Tuning a minibinder against MutT from Priestia

The starting design is an 86-residue minibinder with four helices, and its target is the Priestia protein annotated as DNA mismatch repair protein MutT.

Target sequence: MNTCSGFAIICLNDKDELLMVSQEKPNMPKCWSVPSGAIEGYERLEDCCIREVWNQTGYQVEIVKKIHENRSTTYNVGVHMTYFEVEILAGEKKVPTVDSYFWQPISKINHLNLLFEDEREVILNYIKKKKQFT

Starting design: MLAEILEKIKSLPEEEKKKLLEKMLEIKKRYVRAKREGKKIKPPPETPKELILKLLEDPSSLSDDEKIYVGRIIKRSIPRIAQSLQ

The two are predicted to dock like this:
Amino acid sequence: MNTCSGFAIICLNDKDELLMVSQEKPNMPKCWSVPSGAIEGYERLEDCCIREVWNQTGYQVEIVKKIHENRSTTYNVGVHMTYFEVEILAGEKKVPTVDSYFWQPISKINHLNLLFEDEREVILNYIKKKKQFT
Amino acid sequence: MLAEILEKIKSLPEEEKKKLLEKMLEIKKRYVRAKREGKKIKPPPETPKELILKLLEDPSSLSDDEKIYVGRIIKRSIPRIAQSLQ
């Protein structure tokens, strides 16, 4: 069975803003998602995540923990998605090569137009847990 | 671009959704192979948007170089696209 493995990141800064990427739809309002990527063969997903976030956003990050994952099957393709909480490391930043990235206030998450609606629950649950125990 | 791919795919009949996902996986594999072999990935004259439209409407029209370049563009989105087709 063919498989694909990907990651998405949850990166919350000290201003309670979430790192998000804007997505264009033809003749429709912008929609939003969190930064994500997919494994390119034989590598650790964590290493892929750090590399791809650097390439896509220009941020060097470290993984704090896995906060969510799911496994499913679509047309005999195994799908594994992992959500990592990450923190931005101080230091060098390069110019991003893909997409527009913005810091979105967490107060907007309930009403943002998300590209993946089921992602809203993942984000909101993370925020609730973070605010209860900080 | 990702939103446009999702809109097109979701409107397709089930058999066409399956065929397109299989083609995306093939195209990703071509990119991964080219990268592993150290090939320089040269942007074609078409824009990324034009190439995505070829993929969505007539994937057989993509040349080998176009497939490698499209693979670089779409690879990061394939797991989320596949998950959304469930």

All structures and binding effects here are model predictions, so experiments might tell a different story.

The binder's fourth helix lies across the target's strands, with P79 against target C4, G6, A38 and M81, and R80 reaching target V34, S36 and E119. Its first helix meets target K25, L115 and F116, while the second runs from target Y75 to E40. Each trial makes several swaps in the incumbent, the best binder so far.

1. The first swaps are K17V, K28Y, R76M and R80T. K17 rests on target Y75, K28 grazes target I39, and R76 and R80 form salt bridges with target D99 and E119, respectively. The set is predicted to impair binding severely. The variant has no reliable placement, so its contacts cannot be read. Losing R80's charge and hydrogen bonds is a plausible cause, though no swap is tested alone.

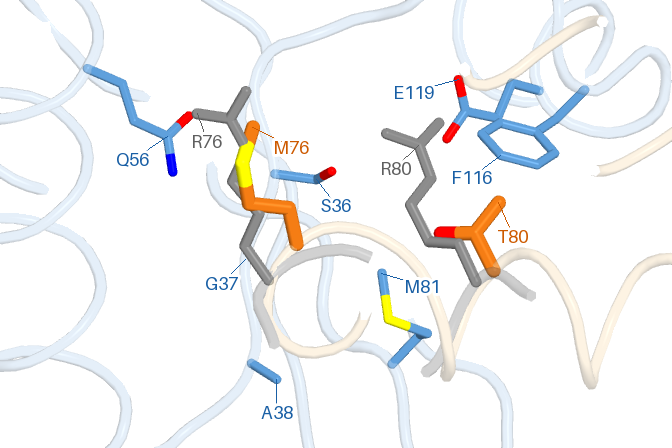
R76M and R80T near target S36, Q56, F116 and E119, with old side chains gray, new ones orange and target residues blue. The close-ups each come from a single predicted structure, whose polar contacts are dashed; the discussion ignores those that don't recur across predictions.

2. A34E, K54F and S61K change three residues that have no lasting contact with the target. Predicted binding is impaired, and the starting design stays. The new side chains make no stable contact either. Elsewhere, binder A82 gains target V79, while binder L2 loses target F116 and binder K75 its salt bridge to target E52. Contacts at the swapped sites do not explain the result.

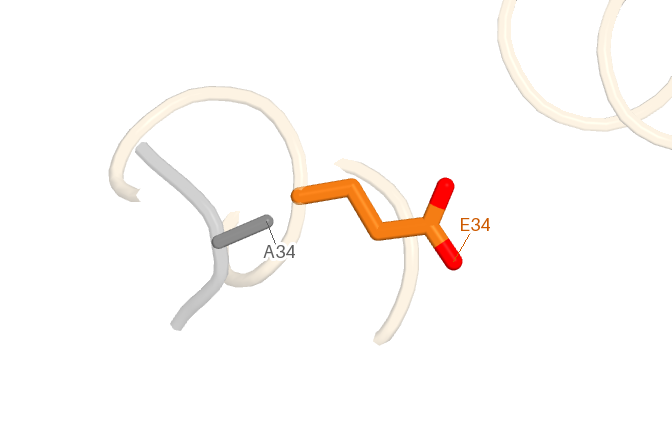
A34E, with no target residue near enough to draw.

3. Next come E4D, Y31A and K35T. E4 leans on target P26, Y31 brushes target E40, and K35 forms a salt bridge with that same glutamate. These swaps are predicted to impair binding. D4 only skims target K25, and A31 and T35 fall out of contact. Shortening the side chains around target E40 may leave its charge less well matched.

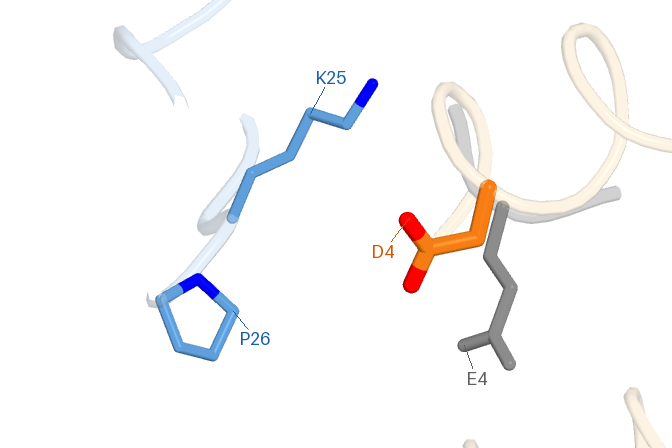
E4D beside target K25 and P26.

4. This trial combines L2V, E22N and E57D. L2 sits against target L115 and F116, while neither glutamate has a regular partner on the target. The combination is predicted to improve binding and becomes the incumbent. V2 keeps target L115, N22 lightly meets target N2 and V77, and D57 stays clear. New hydrogen bonds link the backbone of binder M1 to target Q23, and binder Q83 to target Y83. The benefit may come from a small resettling of the interface.

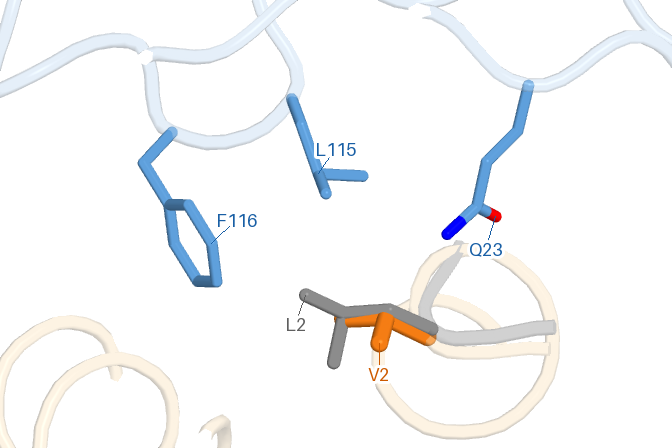
L2V among target Q23, L115 and F116.

5. E4Y, K17F and P79A follow. In the incumbent, E4 touches target K25, K17 touches target Y75, and P79 nestles among target C4, S5, G6, A38 and M81. The model predicts greatly impaired binding. Y4 meets target P26 and F17 keeps target Y75, but A79 makes only glancing contacts. Proline's compact ring probably fills this patch in a way that alanine's methyl group cannot, although the other swaps may contribute.

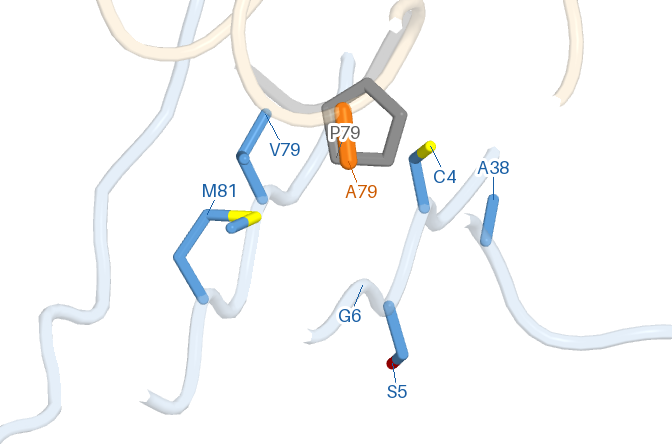
P79A with target C4, S5, G6, A38 and M81.

6. The swaps are Y31N, R76A and A82V. Y31 grazes target E40; R76 lies along target G37 and Q56 and pairs with target D99; A82 touches target V79 and hydrogen-bonds through its backbone to target T74. Binding is predicted to be strongly impaired. N31 loses contact, A76 retains only faint ones, and V82 meets target T74, V77 and V79 without the hydrogen bond. Branched valine may sit awkwardly here, but its effect cannot be separated from the other losses.

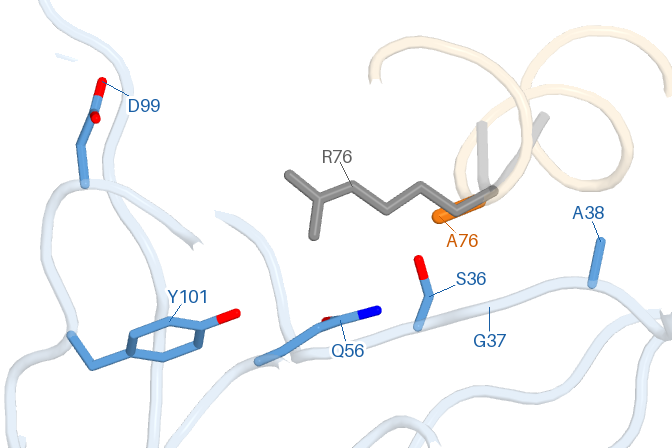
R76A near target G37, Q56 and D99.

7. V2L restores the original leucine, alongside R76T and R80S. V2 touches target L115 and R76 pairs with target D99, while R80 bonds to target V34, S36 and E119 and lies against target M81 and F116. A large impairment of binding is predicted, and no dependable arrangement of the complex emerges. As in trial 1, a short side chain at position 80 probably cannot replace arginine's reach and charge, though position 76 changes both times too.

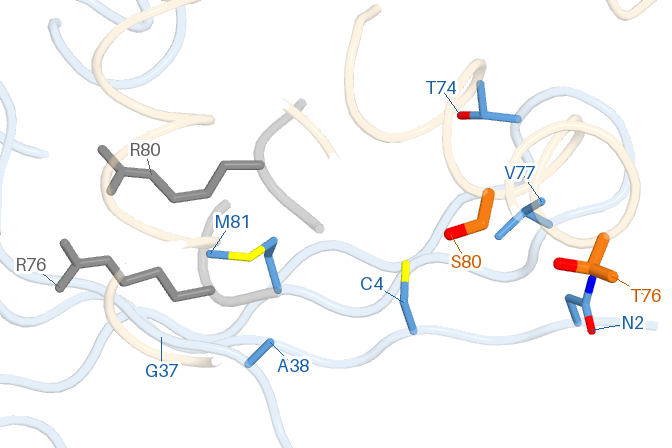
R80S and R76T, with the variant laid onto the earlier design's pose, near target C4, G37, A38 and M81.

8. Here the binder receives E4D, E14W and I81M. E4 rests against target K25, E14 hydrogen-bonds to target Y75, and I81 contacts target F116. Together they are predicted to impair binding sharply. The model cannot place this variant with confidence, leaving the cause open. Tryptophan cannot accept a hydrogen bond as glutamate does, and flexible methionine may fit the target's phenylalanine less well.

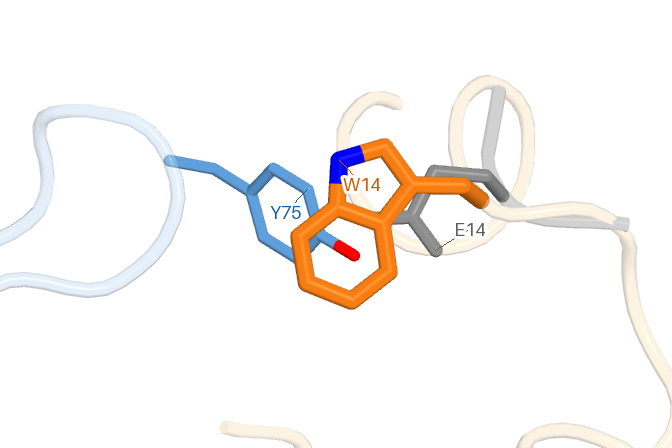
E14W beside target Y75.

9. K17F, A82I and Q83L are tried together. K17 touches target Y75, A82 meets target T74 and V79, and Q83 hydrogen-bonds to target N70, Y83 and D118. Predicted binding is heavily impaired. F17 stays on the tyrosine, I82 contacts target V77 and V79, and L83 contacts target N70, V79 and M81. The hydrogen bonds from positions 82 and 83 disappear, suggesting that greasy contact is a poor substitute for them.

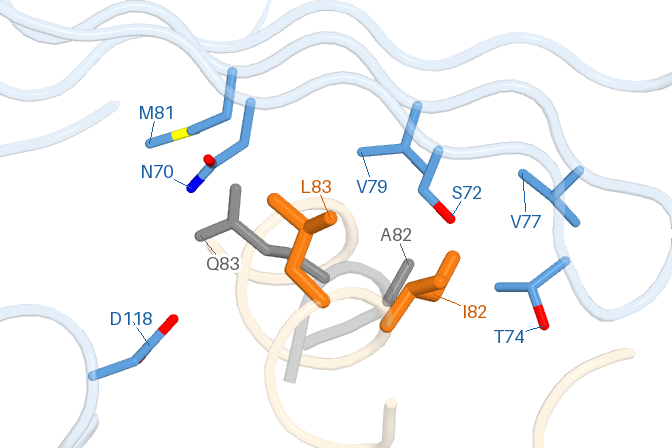
Q83L and A82I among target N70, T74, V79, M81 and D118.

10. Now the swaps are L6K, L21V and A82L. L6 lies on target L115 and F116, L21 skims target T74, Y75 and V77, and A82 has its backbone bond to target T74. The trio is predicted to impair binding. K6 hydrogen-bonds to the backbone of target L115, V21 meets target Y75, and L82 keeps the backbone bond while reaching target C4. Putting a charge where leucine covered a hydrophobic patch may outweigh those gains.

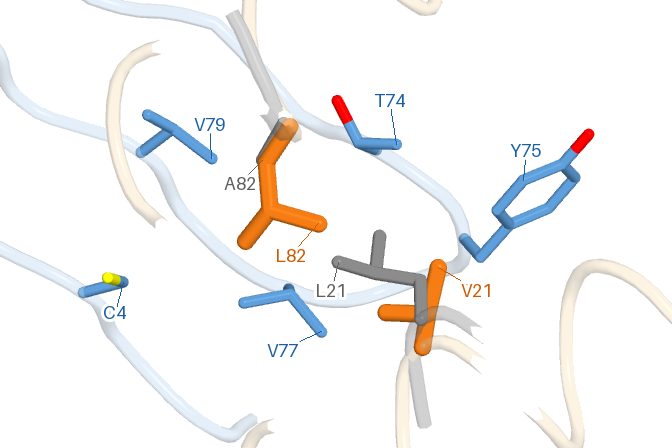
A82L and L21V with target C4, T74, Y75 and V79.

11. This trial makes V2I, E4S, K29R and Q83I. V2 and E4 touch target L115 and K25, respectively, K29 hydrogen-bonds to target N2, and Q83 bonds to target N70, Y83 and D118. Impaired binding is the prediction. I2 keeps its partner and S4 meets target P26, but R29 only brushes target N2. I83, like leucine before it, offers contact without hydrogen bonds, which again hints that this position needs a polar tip.

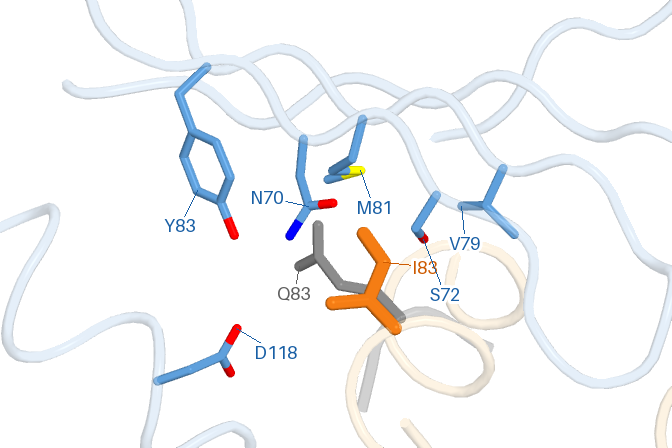
Q83I near target N70, M81, Y83 and D118.

12. K18E, L25V and R76G come next. K18 rests on target Y75, L25 on target V77, and R76 spans target G37, Q56 and D99. These swaps are predicted to improve binding, and all are carried forward. E18 keeps target Y75, V25 adds target N2, and G76 lightly meets target S36, G37 and A38. Binder L21 and N22 now engage target Y75, and binder I78 reaches target C4. Closer seating may repay the lost salt bridge. Since R76 is dispensable here, suspicion for trials 1 and 7 shifts toward losing R80.

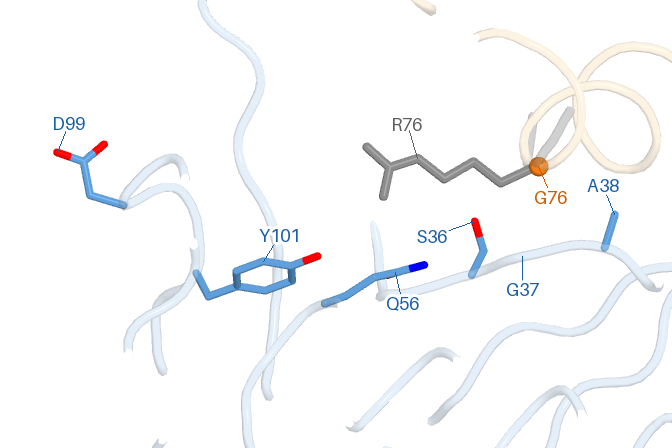
R76G with target S36, G37, A38, Q56 and D99.

13. The new incumbent receives K29H, V32H, I78Y and S84L. K29 hydrogen-bonds to target N2, while V32, I78 and S84 touch target E40, C4 and F116, respectively. The set is expected to impair binding greatly. No trustworthy pose is available to show why. Three swaps enlarge side chains already in contact with the target, so crowding is a reasonable guess.

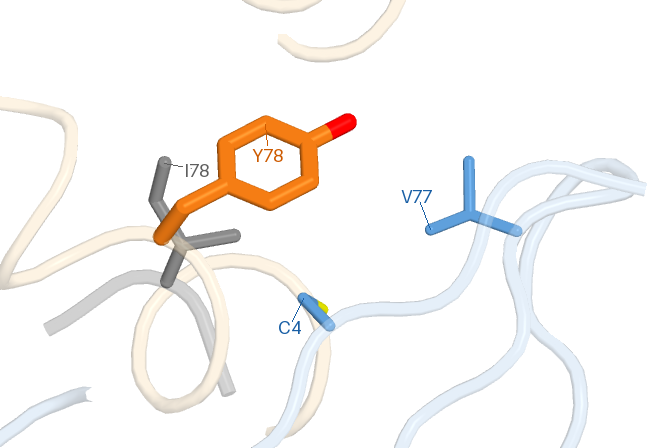
I78Y beside target C4 and V77.

14. The next swaps are V32N, S84A and Q86N. V32 contacts target E40, S84 contacts target F116, and Q86 hydrogen-bonds to target S72 and T74. The model predicts impaired binding. N32 makes only slight contact, A84 keeps its partner, and N86 touches target T74 without either hydrogen bond. Asparagine carries glutamine's amide on a shorter stalk, so position 86 may no longer reach far enough.

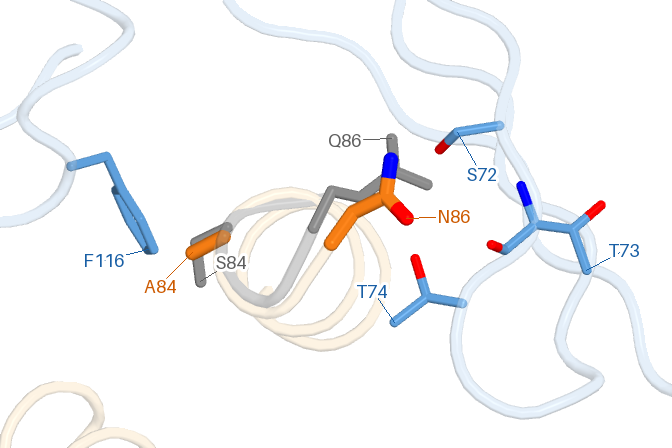
Q86N and S84A near target S72, T74 and F116.

15. V32N returns with V2E, K75H and I78V. V2 touches target L115, I78 touches target C4, and V32 and K75 both meet target E40, the lysine through a salt bridge. Binding is predicted to improve, making this the incumbent. E2 hydrogen-bonds to target Q23 through both backbone and side chain, H75 hydrogen-bonds to target E40 with N32 alongside, and V78 eases away from target C4. Binder R80 also gains a bond to target S33. The new polar contacts likely help, and V32N evidently can be tolerated in this company.

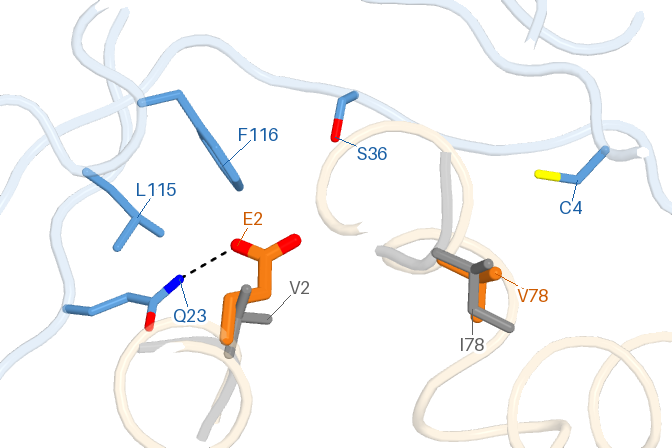
V2E and I78V with target C4, Q23, L115 and F116.

16. E2D, N32Q and R36K each preserve chemical character while changing length. E2 bonds to target Q23, N32 rests on target E40, and R36 on target Y42. They are predicted to impair binding. D2 loses its hydrogen bonds and K36 loses contact, although Q32 finds the backbone of target I39. The salt bridge from binder E7 to target K25 also goes. Keeping a charge seems insufficient when its reach shrinks.

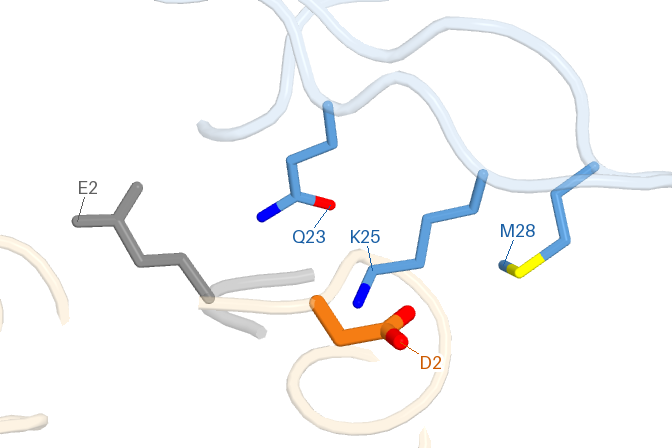
E2D, with the old binder laid onto the new pose, near target Q23, K25 and M28.

17. This trial brings N32D, V78P, P79L and A82V. N32 touches target E40, V78 grazes target C4, P79 fills the patch around target G6, and A82 skims target T74 and V79. The predicted impairment of binding is large. L79 and V82 make nonpolar contacts, while D32 and P78 make only faint ones. Binder H75 loses its hydrogen bond to target E40, and binder R80 those to target S33 and V34. Shifting the proline and adding bulk may displace the helix, and D32 may repel target E40.

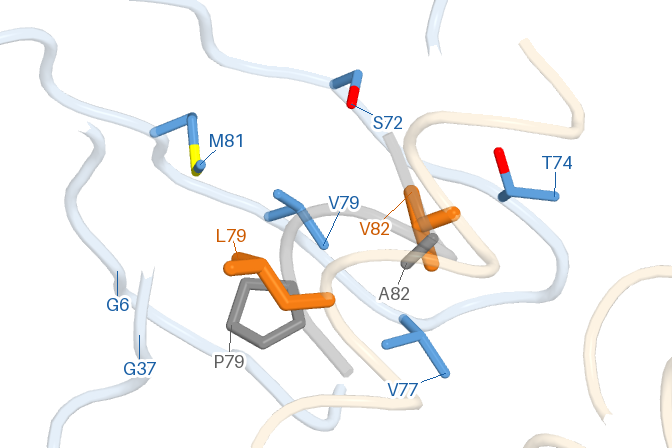
P79L and A82V among target G6, T74, V77, V79 and M81.

The best design overall comes from trial 15 and is predicted to bind far better than the start, with a confidently modelled interface. It accumulates trials 4, 12 and 15, for net swaps of L2E, K18E, E22N, L25V, V32N, E57D, K75H, R76G and I78V.

Final design: MEAEILEKIKSLPEEEKEKLLNKMVEIKKRYNRAKREGKKIKPPPETPKELILKLLDDPSSLSDDEKIYVGRIIHGSVPRIAQSLQ

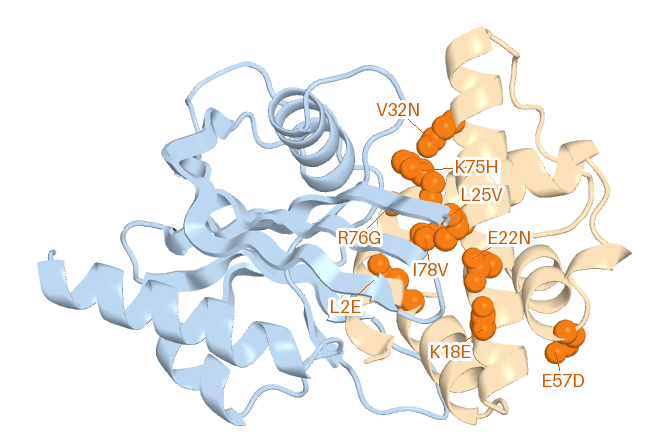
The whole final complex, with the target pale blue, the binder pale orange and side chains that differ from the start as orange spheres.

What does this target want? Because swaps always come in groups, single-position lessons are inferences. The predictions favor a fourth helix with compact P79 against target C4, G6 and M81, long, positive R80 reaching target S33, V34, S36 and E119, and the amide of Q83 bonding to target N70 and Y83. They also favor a small alanine at binder position 82, while position 76 can do without a side chain.

Around that core, the favored binder covers target L115 and F116 with hydrophobic L6, helped by I81 at the phenylalanine, and reaches target Q23 with E2. Binder E14, K17, E18, L21 and N22 surround target Y75, while binder Y31, N32, K35 and H75 give target E40 polar or positive partners. The predictions argue against shortening binder R80, replacing P79, making Q83 hydrophobic, charging L6, or adding bulk at binder positions 78, 82 and 84.